A phenylalanine on a loop, the first of an adjacent pair, is the most distinctive residue of this site on the crossover junction endodeoxyribonuclease RuvC from Thermotoga petrophila. The site also includes a glycine-containing helix and several charged side chains. The binder is a 93-residue helical minibinder.

Target sequence: MRILGVDPGYGIVGIGIIEVSGNRISHVFHGTIETPKDLPAEKRLKRIYEEFLKVLERFSPDECAMEKLFFVKNVTTAIGVGEARGVLLLALAEKNIPVFEYAPNEVKVSLSGYGRASKKQIQENIKRFLNLSEIPRPDDAADALAIAWCHALQSRARRVTHGEN

Starting binder: MKDVSEMTKEELFKEIAKANLVFSQPGASPEINKLRKRVAKRAVEAQNELVKRGELDFDDEDSMIKFEKLVKKFEGLPPEEIVEELEAIKAKQ

Predicted complex (target, then binder):
Amino acid sequence: MRILGVDPGYGIVGIGIIEVSGNRISHVFHGTIETPKDLPAEKRLKRIYEEFLKVLERFSPDECAMEKLFFVKNVTTAIGVGEARGVLLLALAEKNIPVFEYAPNEVKVSLSGYGRASKKQIQENIKRFLNLSEIPRPDDAADALAIAWCHALQSRARRVTHGEN
Amino acid sequence: MKDVSEMTKEELFKEIAKANLVFSQPGASPEINKLRKRVAKRAVEAQNELVKRGELDFDDEDSMIKFEKLVKKFEGLPPEEIVEELEAIKAKQ
């Protein structure tokens, strides 16, 4: 099973892809989709959509994991992130890829066993768990891998608990 | 529309949960984006009121863990009005 993790943002969208085979979880890809701040909003959203479709076509993920938006300090920022999320979710729906959402604390616990882990601890654990030669960069891509990892553990727990698929 | 200063803690968390539900919806239409703007403004107002009351601190991990649990609790009980609005938007697409 191939899992796509997405760290949605207006300027930078984090992408992380892992493969789950039995008890083994392995790295496939990580990267970002970036748009220039000086582009009009419609063109930035169109570019995010087009580049994300290329990711979906290239990697053919079975499931997508995203972080929930709980943290709304600034209305303008929240609106921009929400518009980007809407475009990403549209692309996923068009490809019939189911989406699973996780709170930030759920992601931290999946990588550290507790919710107070530092960002550095999370990054070092994702490097170790995916057997990478270095900490993944940029931070948005590392965060996307962490979200994908969280889903891999949660989906395994569901299969064991229910004795199903 | 009820002012956030008059709302209970539960009502404030319900406004935030409403925004999370809307932000989990696909789409790029003007209608869904207008709804996103409306619920985002209310959620920010609700969060600011919780901060003012000392019930939320964005810089405190224990506060954020408690916040996430409470928002998730109310996400499981979506208000009928927002569900109806989302269905109406889908019907136009």

All structures and binding changes here are computed predictions, not measurements. Each step modifies the parent sequence, meaning the best design so far, and is compared with it. Substitutions always belong to the binder.

## Step 1: Position 20

Is Asn20Gln expected to increase affinity for the target?

Prediction: Yes, an increase is expected. In the binder's first helix, Asn20 only grazes target Leu69 and Phe70, whereas glutamine hydrogen-bonds to the Leu69 backbone. Its extra methylene probably makes that backbone easier to reach. This variant becomes the parent sequence.

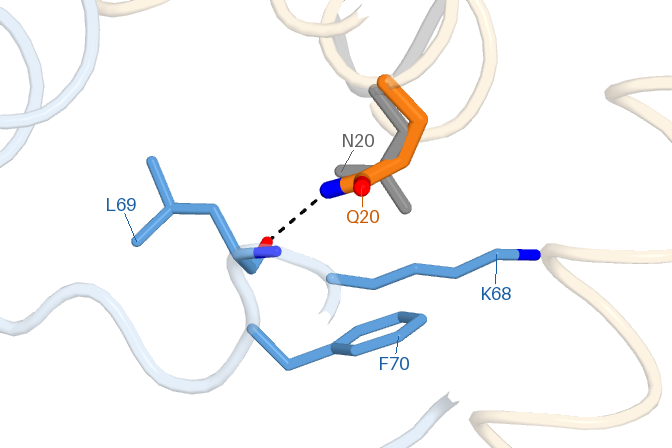
Asn20Gln, with the old side chain in gray, the new in orange, and target Lys68, Leu69 and Phe70 in blue. Here and below, any dashes link polar atoms that lie close in one sampled model; the text goes by what most predictions agree on, which may be fewer bonds.

## Step 2: Position 67

True or false: Phe67Leu weakens binding.

Prediction: False; modelled binding barely shifts. This third-helix position trades packing against target Phe70 for packing against Phe71, apparently an even hydrophobic exchange. The parent sequence stays.

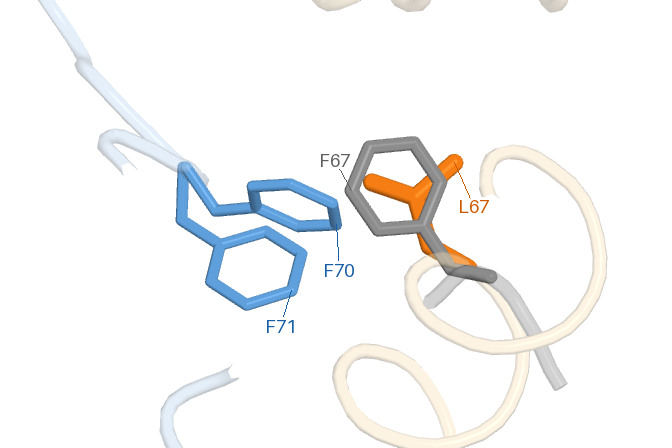
Phe67Leu beside target Phe70 and Phe71.

## Step 3: Positions 23, 33, 44 and 68

Would dropping Phe23Tyr/Asn33Arg/Val44Leu/Glu68Tyr mean missing a better binder?

Prediction: No, it is expected to bind about the same, and is set aside. Binder Tyr23 keeps the phenylalanine's contacts and adds target Phe71, while binder Arg33 forms salt bridges with target Glu42 and Glu83. However, binder Leu44 loses target Asn74, and binder Tyr68 gives up the hydrogen bond to the target's Asn105 backbone. Gains and losses may cancel.

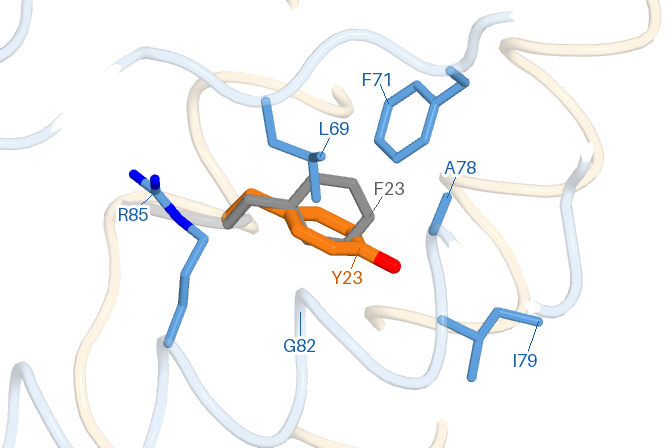
Phe23Tyr with target Leu69, Phe71, Gly82 and Arg85.

## Step 4: Positions 44, 61, 68 and 72

Is Val44Ile/Glu61Leu/Glu68Arg/Lys72Asp harmful or helpful?

Prediction: Very harmful, as modelled. Binder Arg68 loses the hydrogen bond to the target's Asn105 backbone and, although it pairs with target Glu106, sits near the like charge of target Lys68. Binder Leu61 cannot keep the salt bridge to target Arg116. These costs plausibly outweigh binder Asp72 pairing with target Lys68 and binder Ile44 reaching target Val72 and Lys73.

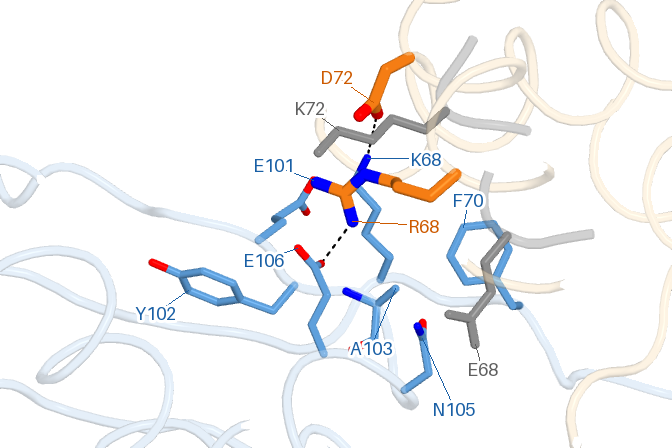
Glu68Arg/Lys72Asp near target Lys68, Asn105 and Glu106.

## Step 5: Positions 20, 23, 26 and 44

Would you keep the Gln20Glu/Phe23Asp/Pro26Ile/Val44Tyr variant or drop it?

Prediction: Drop it; computed binding suffers greatly. Binder Glu20 lacks the amide donor and loses the bond to the target's Leu69 backbone. Binder Asp23 pairs with target Arg85 but no longer covers Gly82. New contacts from binder Ile26 to target Leu90 and binder Tyr44 to target Lys73 do not rescue the design, and no single substitution can be blamed here.

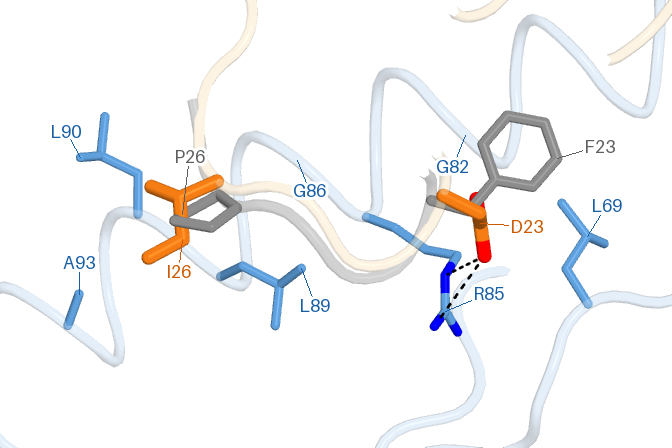
Phe23Asp/Pro26Ile with target Leu69, Gly82, Arg85 and Leu89.

## Step 6: Position 62

Relative to the parent sequence, would Asp62Gln raise or lower binding?

Prediction: Neither; binding is expected to stay about level. Neutral glutamine in the third helix loses the aspartate's salt bridge to target Arg116 and finds no lasting partner. That bridge seems dispensable, perhaps because binder Glu61 also pairs with this arginine.

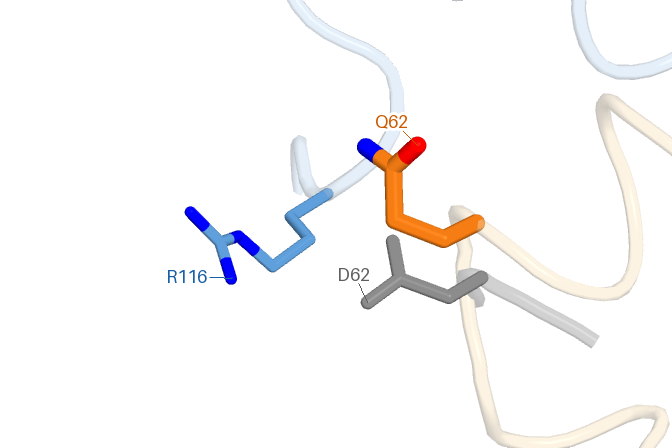
Asp62Gln near target Arg116.

## Step 7: Positions 20, 24, 37 and 77

Is Gln20Asn/Ser24Asn/Lys37Glu/Leu77Ile expected to increase affinity?

Prediction: No; a large decrease is expected. Binder Asn24 keeps serine's hydrogen bond to target Glu101 and adds one to Arg85, while the binder's Phe23 backbone loses its own bond to that arginine. Binder Asn20 does reach the target's Leu69 backbone this time, binder Glu37 still lies against target Ile79, and binder Ile77 stays off the interface. The rearrangement around target Arg85 is one possible cause.

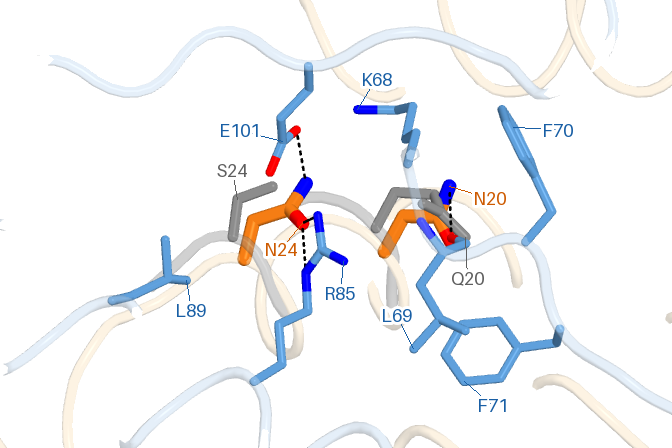
Gln20Asn/Ser24Asn with target Leu69, Arg85 and Glu101.

## Step 8: Positions 23, 26, 27 and 37

True or false: Phe23Trp/Pro26Ile/Gly27Ala/Lys37Gln weakens binding.

Prediction: True, modelled binding becomes much weaker. In the binder loop after the first helix, Ala27 loses glycine's backbone hydrogen bond to target Gly86, and position 26 slides from target Leu89 to Ala93. Binder Trp23 adds target Phe70, but binder Gln37 lets go of target Ile79, and binder Gln20 and Ser24 lose their hydrogen bonds. Added bulk may prevent a close approach to the target helix.

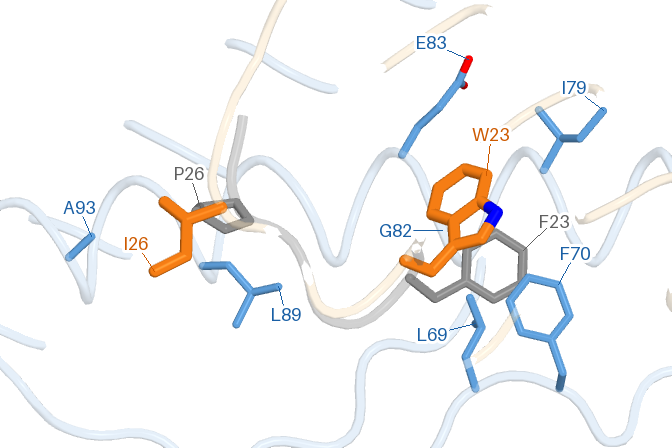
Phe23Trp/Pro26Ile with target Phe70, Gly82, Leu89 and Ala93.

## Step 9: Position 47

Would dropping Gln47Val mean missing a better binder?

Prediction: No, computed binding is about the same. This second-helix glutamine hydrogen-bonds to the target's Val72 backbone, whereas valine rests against target Phe71. Hydrophobic packing apparently compensates for the polar contact, and the parent sequence stays.

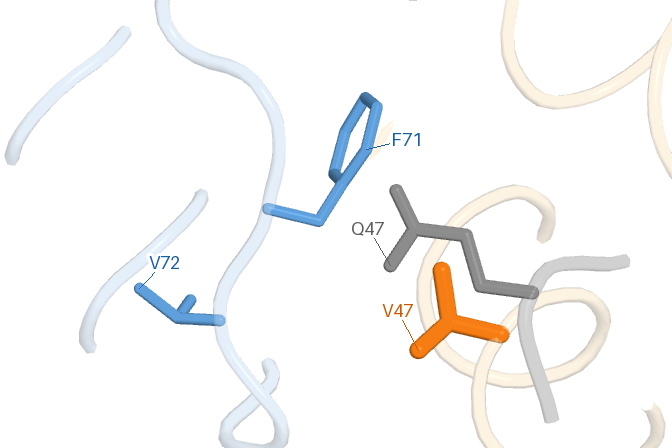
Gln47Val beside target Phe71 and Val72.

## Step 10: Position 26

Is Pro26Ile harmful or helpful?

Prediction: Harmful, with a large expected loss. The binder's loop proline touches target Leu89, and isoleucine touches Leu90 as well, yet binder Ser24 loses its hydrogen bond to target Glu101. Proline's constrained backbone probably sets the loop's shape, which matters more than extra hydrophobic contact. This substitution may also contribute to the losses in steps 5 and 8.

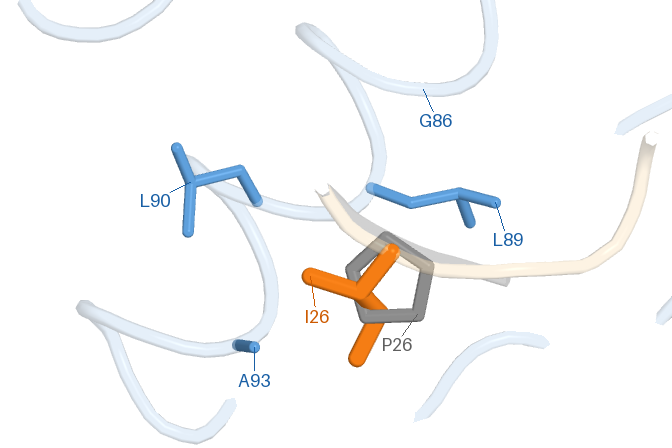
Pro26Ile against target Gly86, Leu89, Leu90 and Ala93.

## Step 11: Position 61

Would you keep the Glu61Tyr variant or drop it?

Prediction: Either way; modelled binding hardly moves. Tyrosine gives up the salt bridge to target Arg116 but still lies against it, touches target Gly115 and hydrogen-bonds to target Asn105. The exchange appears balanced, and the parent sequence retains glutamate.

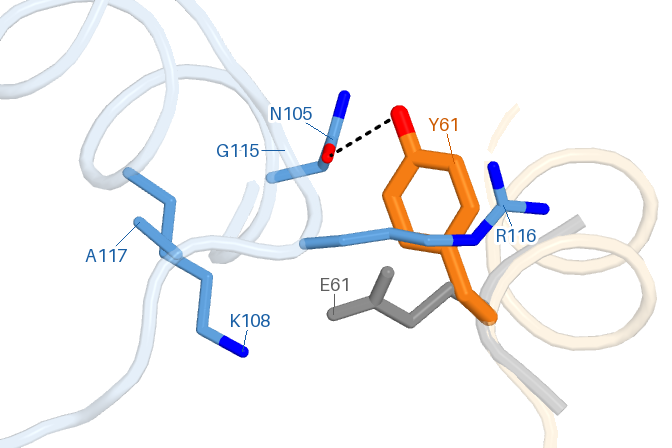
Glu61Tyr with target Asn105, Gly115 and Arg116.

## Step 12: Position 24

Relative to the parent sequence, would Ser24Asn raise or lower binding?

Prediction: It is expected to lower it sharply. As in step 7, asparagine bonds to target Arg85 as well as Glu101, and the bond from the binder's Phe23 backbone to that arginine disappears. Binder Val44 also parts from target Asn74 and Val75. The larger side chain seems to disturb the fit at the end of the first helix, despite its added hydrogen bond.

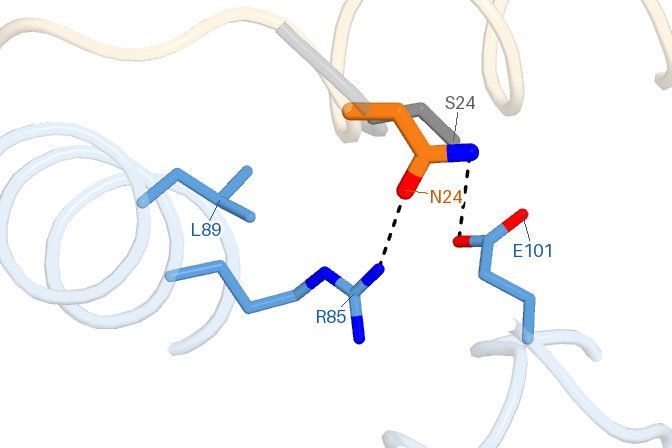
Ser24Asn with target Arg85, Leu89 and Glu101.

## Step 13: Positions 20, 26, 61 and 64

Is Gln20Asn/Pro26Gly/Glu61Leu/Met64Leu expected to increase affinity?

Prediction: No; a steep decrease is expected. Each new residue only skims the target. In order, the substitutions cost the hydrogen bond to target Leu69, packing against Leu89, the salt bridge to Arg116 and packing against Phe71. Flexible glycine may also loosen the binder's loop, although the individual effects cannot be separated.

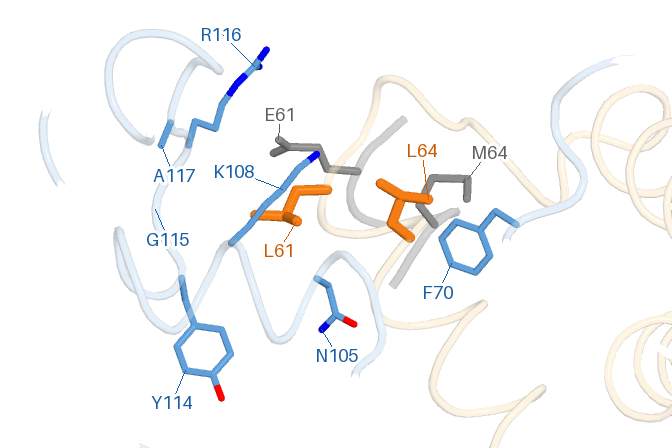
Glu61Leu/Met64Leu near target Phe70, Asn105, Lys108 and Arg116.

## Step 14: Positions 24, 28, 37 and 62

True or false: Ser24Thr/Ala28Leu/Lys37Ile/Asp62Trp weakens binding.

Prediction: True, computed binding is far weaker. Binder Thr24 loses the hydrogen bond to target Glu101, and the binder's Phe23 backbone again releases target Arg85. Binder Leu28 gains packing against target Leu45, Glu83 and Val87, binder Ile37 stays on target Ile79, and binder Trp62 replaces the salt bridge to target Arg116 with packing. The result fits a tight space at binder position 24, though threonine is not tested alone.

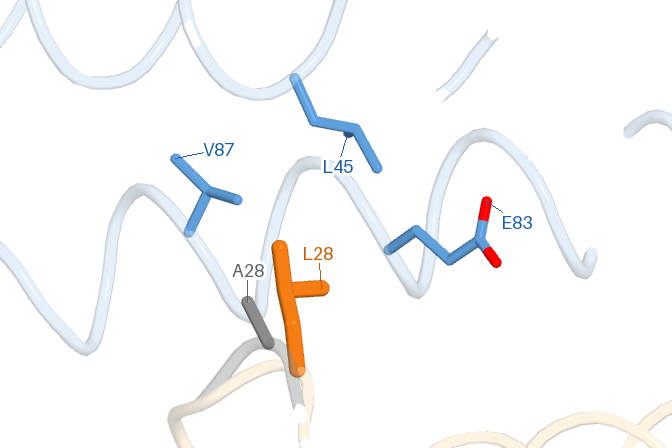
Ala28Leu with target Leu45, Glu83 and Val87.

## Step 15: Positions 67, 71, 72 and 77

Would dropping Phe67Leu/Val71Ile/Lys72Met/Leu77Ile mean missing a better binder?

Prediction: Yes, keep it; it is expected to bind slightly better. Binder Lys72 only brushes target Glu106, whereas methionine settles against target Phe70 and Ala103. Binder Ile71 keeps target Phe70 and adds Phe71, which binder Leu67 also meets; binder Ile77 remains off the interface. Since Phe67Leu alone is neutral, fuller hydrophobic coverage from positions 71 and 72 plausibly helps. All four substitutions enter the parent sequence.

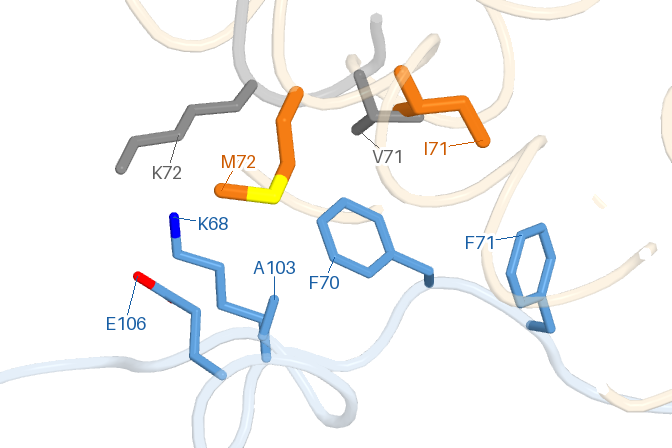
Val71Ile/Lys72Met with target Phe70, Phe71, Ala103 and Glu106.

## Step 16: Positions 1, 28, 70 and 79

Is Met1Glu/Ala28Ser/Leu70Glu/Pro79Asp harmful or helpful?

Prediction: Helpful, as modelled, and this becomes the parent sequence. Binder Ser28 only grazes target Val87, as alanine does, and the other positions have no stable target contact before or after. Binder Met64 even loses touch with target Phe71. The contacts do not explain the gain.

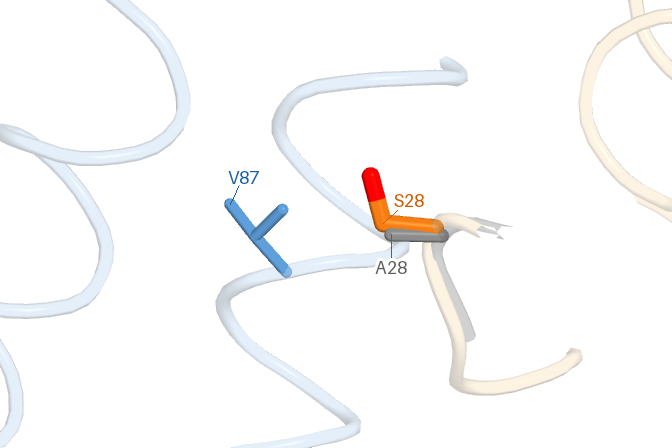
Ala28Ser near target Val87.

## Step 17: Positions 16, 61, 62 and 68

Would you keep the Ile16Ser/Glu61Met/Asp62Gln/Glu68Thr variant or drop it?

Prediction: Drop it; computed binding suffers badly. The binder cannot be placed reliably, so its new contacts are unknown. In the parent sequence, Ile16 and Glu68 rest against target Phe70, binder Glu68 bonds to the target's Asn105 backbone, and binder Glu61 and Asp62 pair with target Lys108 and Arg116, respectively. Replacing them together probably removes too much support.

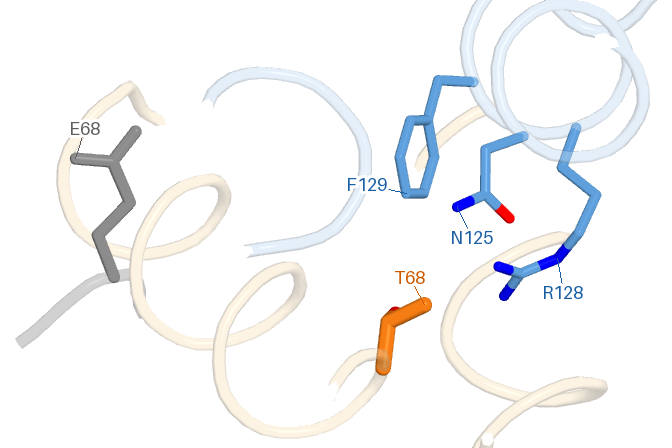
Glu68Thr, with the old binder laid onto the new pose, near target Asn125, Arg128 and Phe129.

## The resulting design

The best design comes from step 16 and is predicted to bind far better than the starting binder, with a confidently modelled interface. It carries Met1Glu/Asn20Gln/Ala28Ser/Phe67Leu/Leu70Glu/Val71Ile/Lys72Met/Leu77Ile/Pro79Asp.

Final sequence: EKDVSEMTKEELFKEIAKAQLVFSQPGSSPEINKLRKRVAKRAVEAQNELVKRGELDFDDEDSMIKLEKEIMKFEGIPDEEIVEELEAIKAKQ

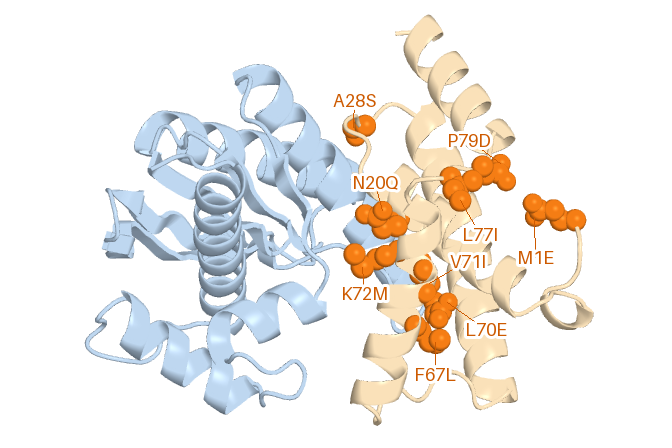
The final complex, with the target in pale blue, the binder in pale orange and the side chains that differ from the start as orange spheres.

## What this target wants

The predictions favor a close fit against the target helix. Binder Phe23 covers target Gly82 and nearby Leu69 while its backbone bonds to Arg85, and small Ser24 on the binder bonds to target Glu101. The binder's Pro26 and Gly27 bring their loop against target Leu89 and Gly86. Ser24Asn and Pro26Ile each sharply lower predicted binding despite adding contacts, and every variant that replaces this serine or proline fares much worse.

Around target Phe70 and Phe71, the predictions favor hydrophobic cover, supplied by binder Ile16, Leu56, Phe58, Ile71 and Met72. Glutamine is preferred to asparagine at binder position 20, although in the final model it packs against target Phe70 instead of bonding to Leu69.

Acidic residues on the binder's third helix complement target Lys68, Lys108 and Arg116, though binder positions 61 and 62 each tolerate an uncharged replacement. The predictions argue against stripping several of these acidic residues at once, against placing a positive charge beside target Lys68 (seen only in combination), and above all against trading the fit around binder Ser24 and Pro26 for extra side-chain contact.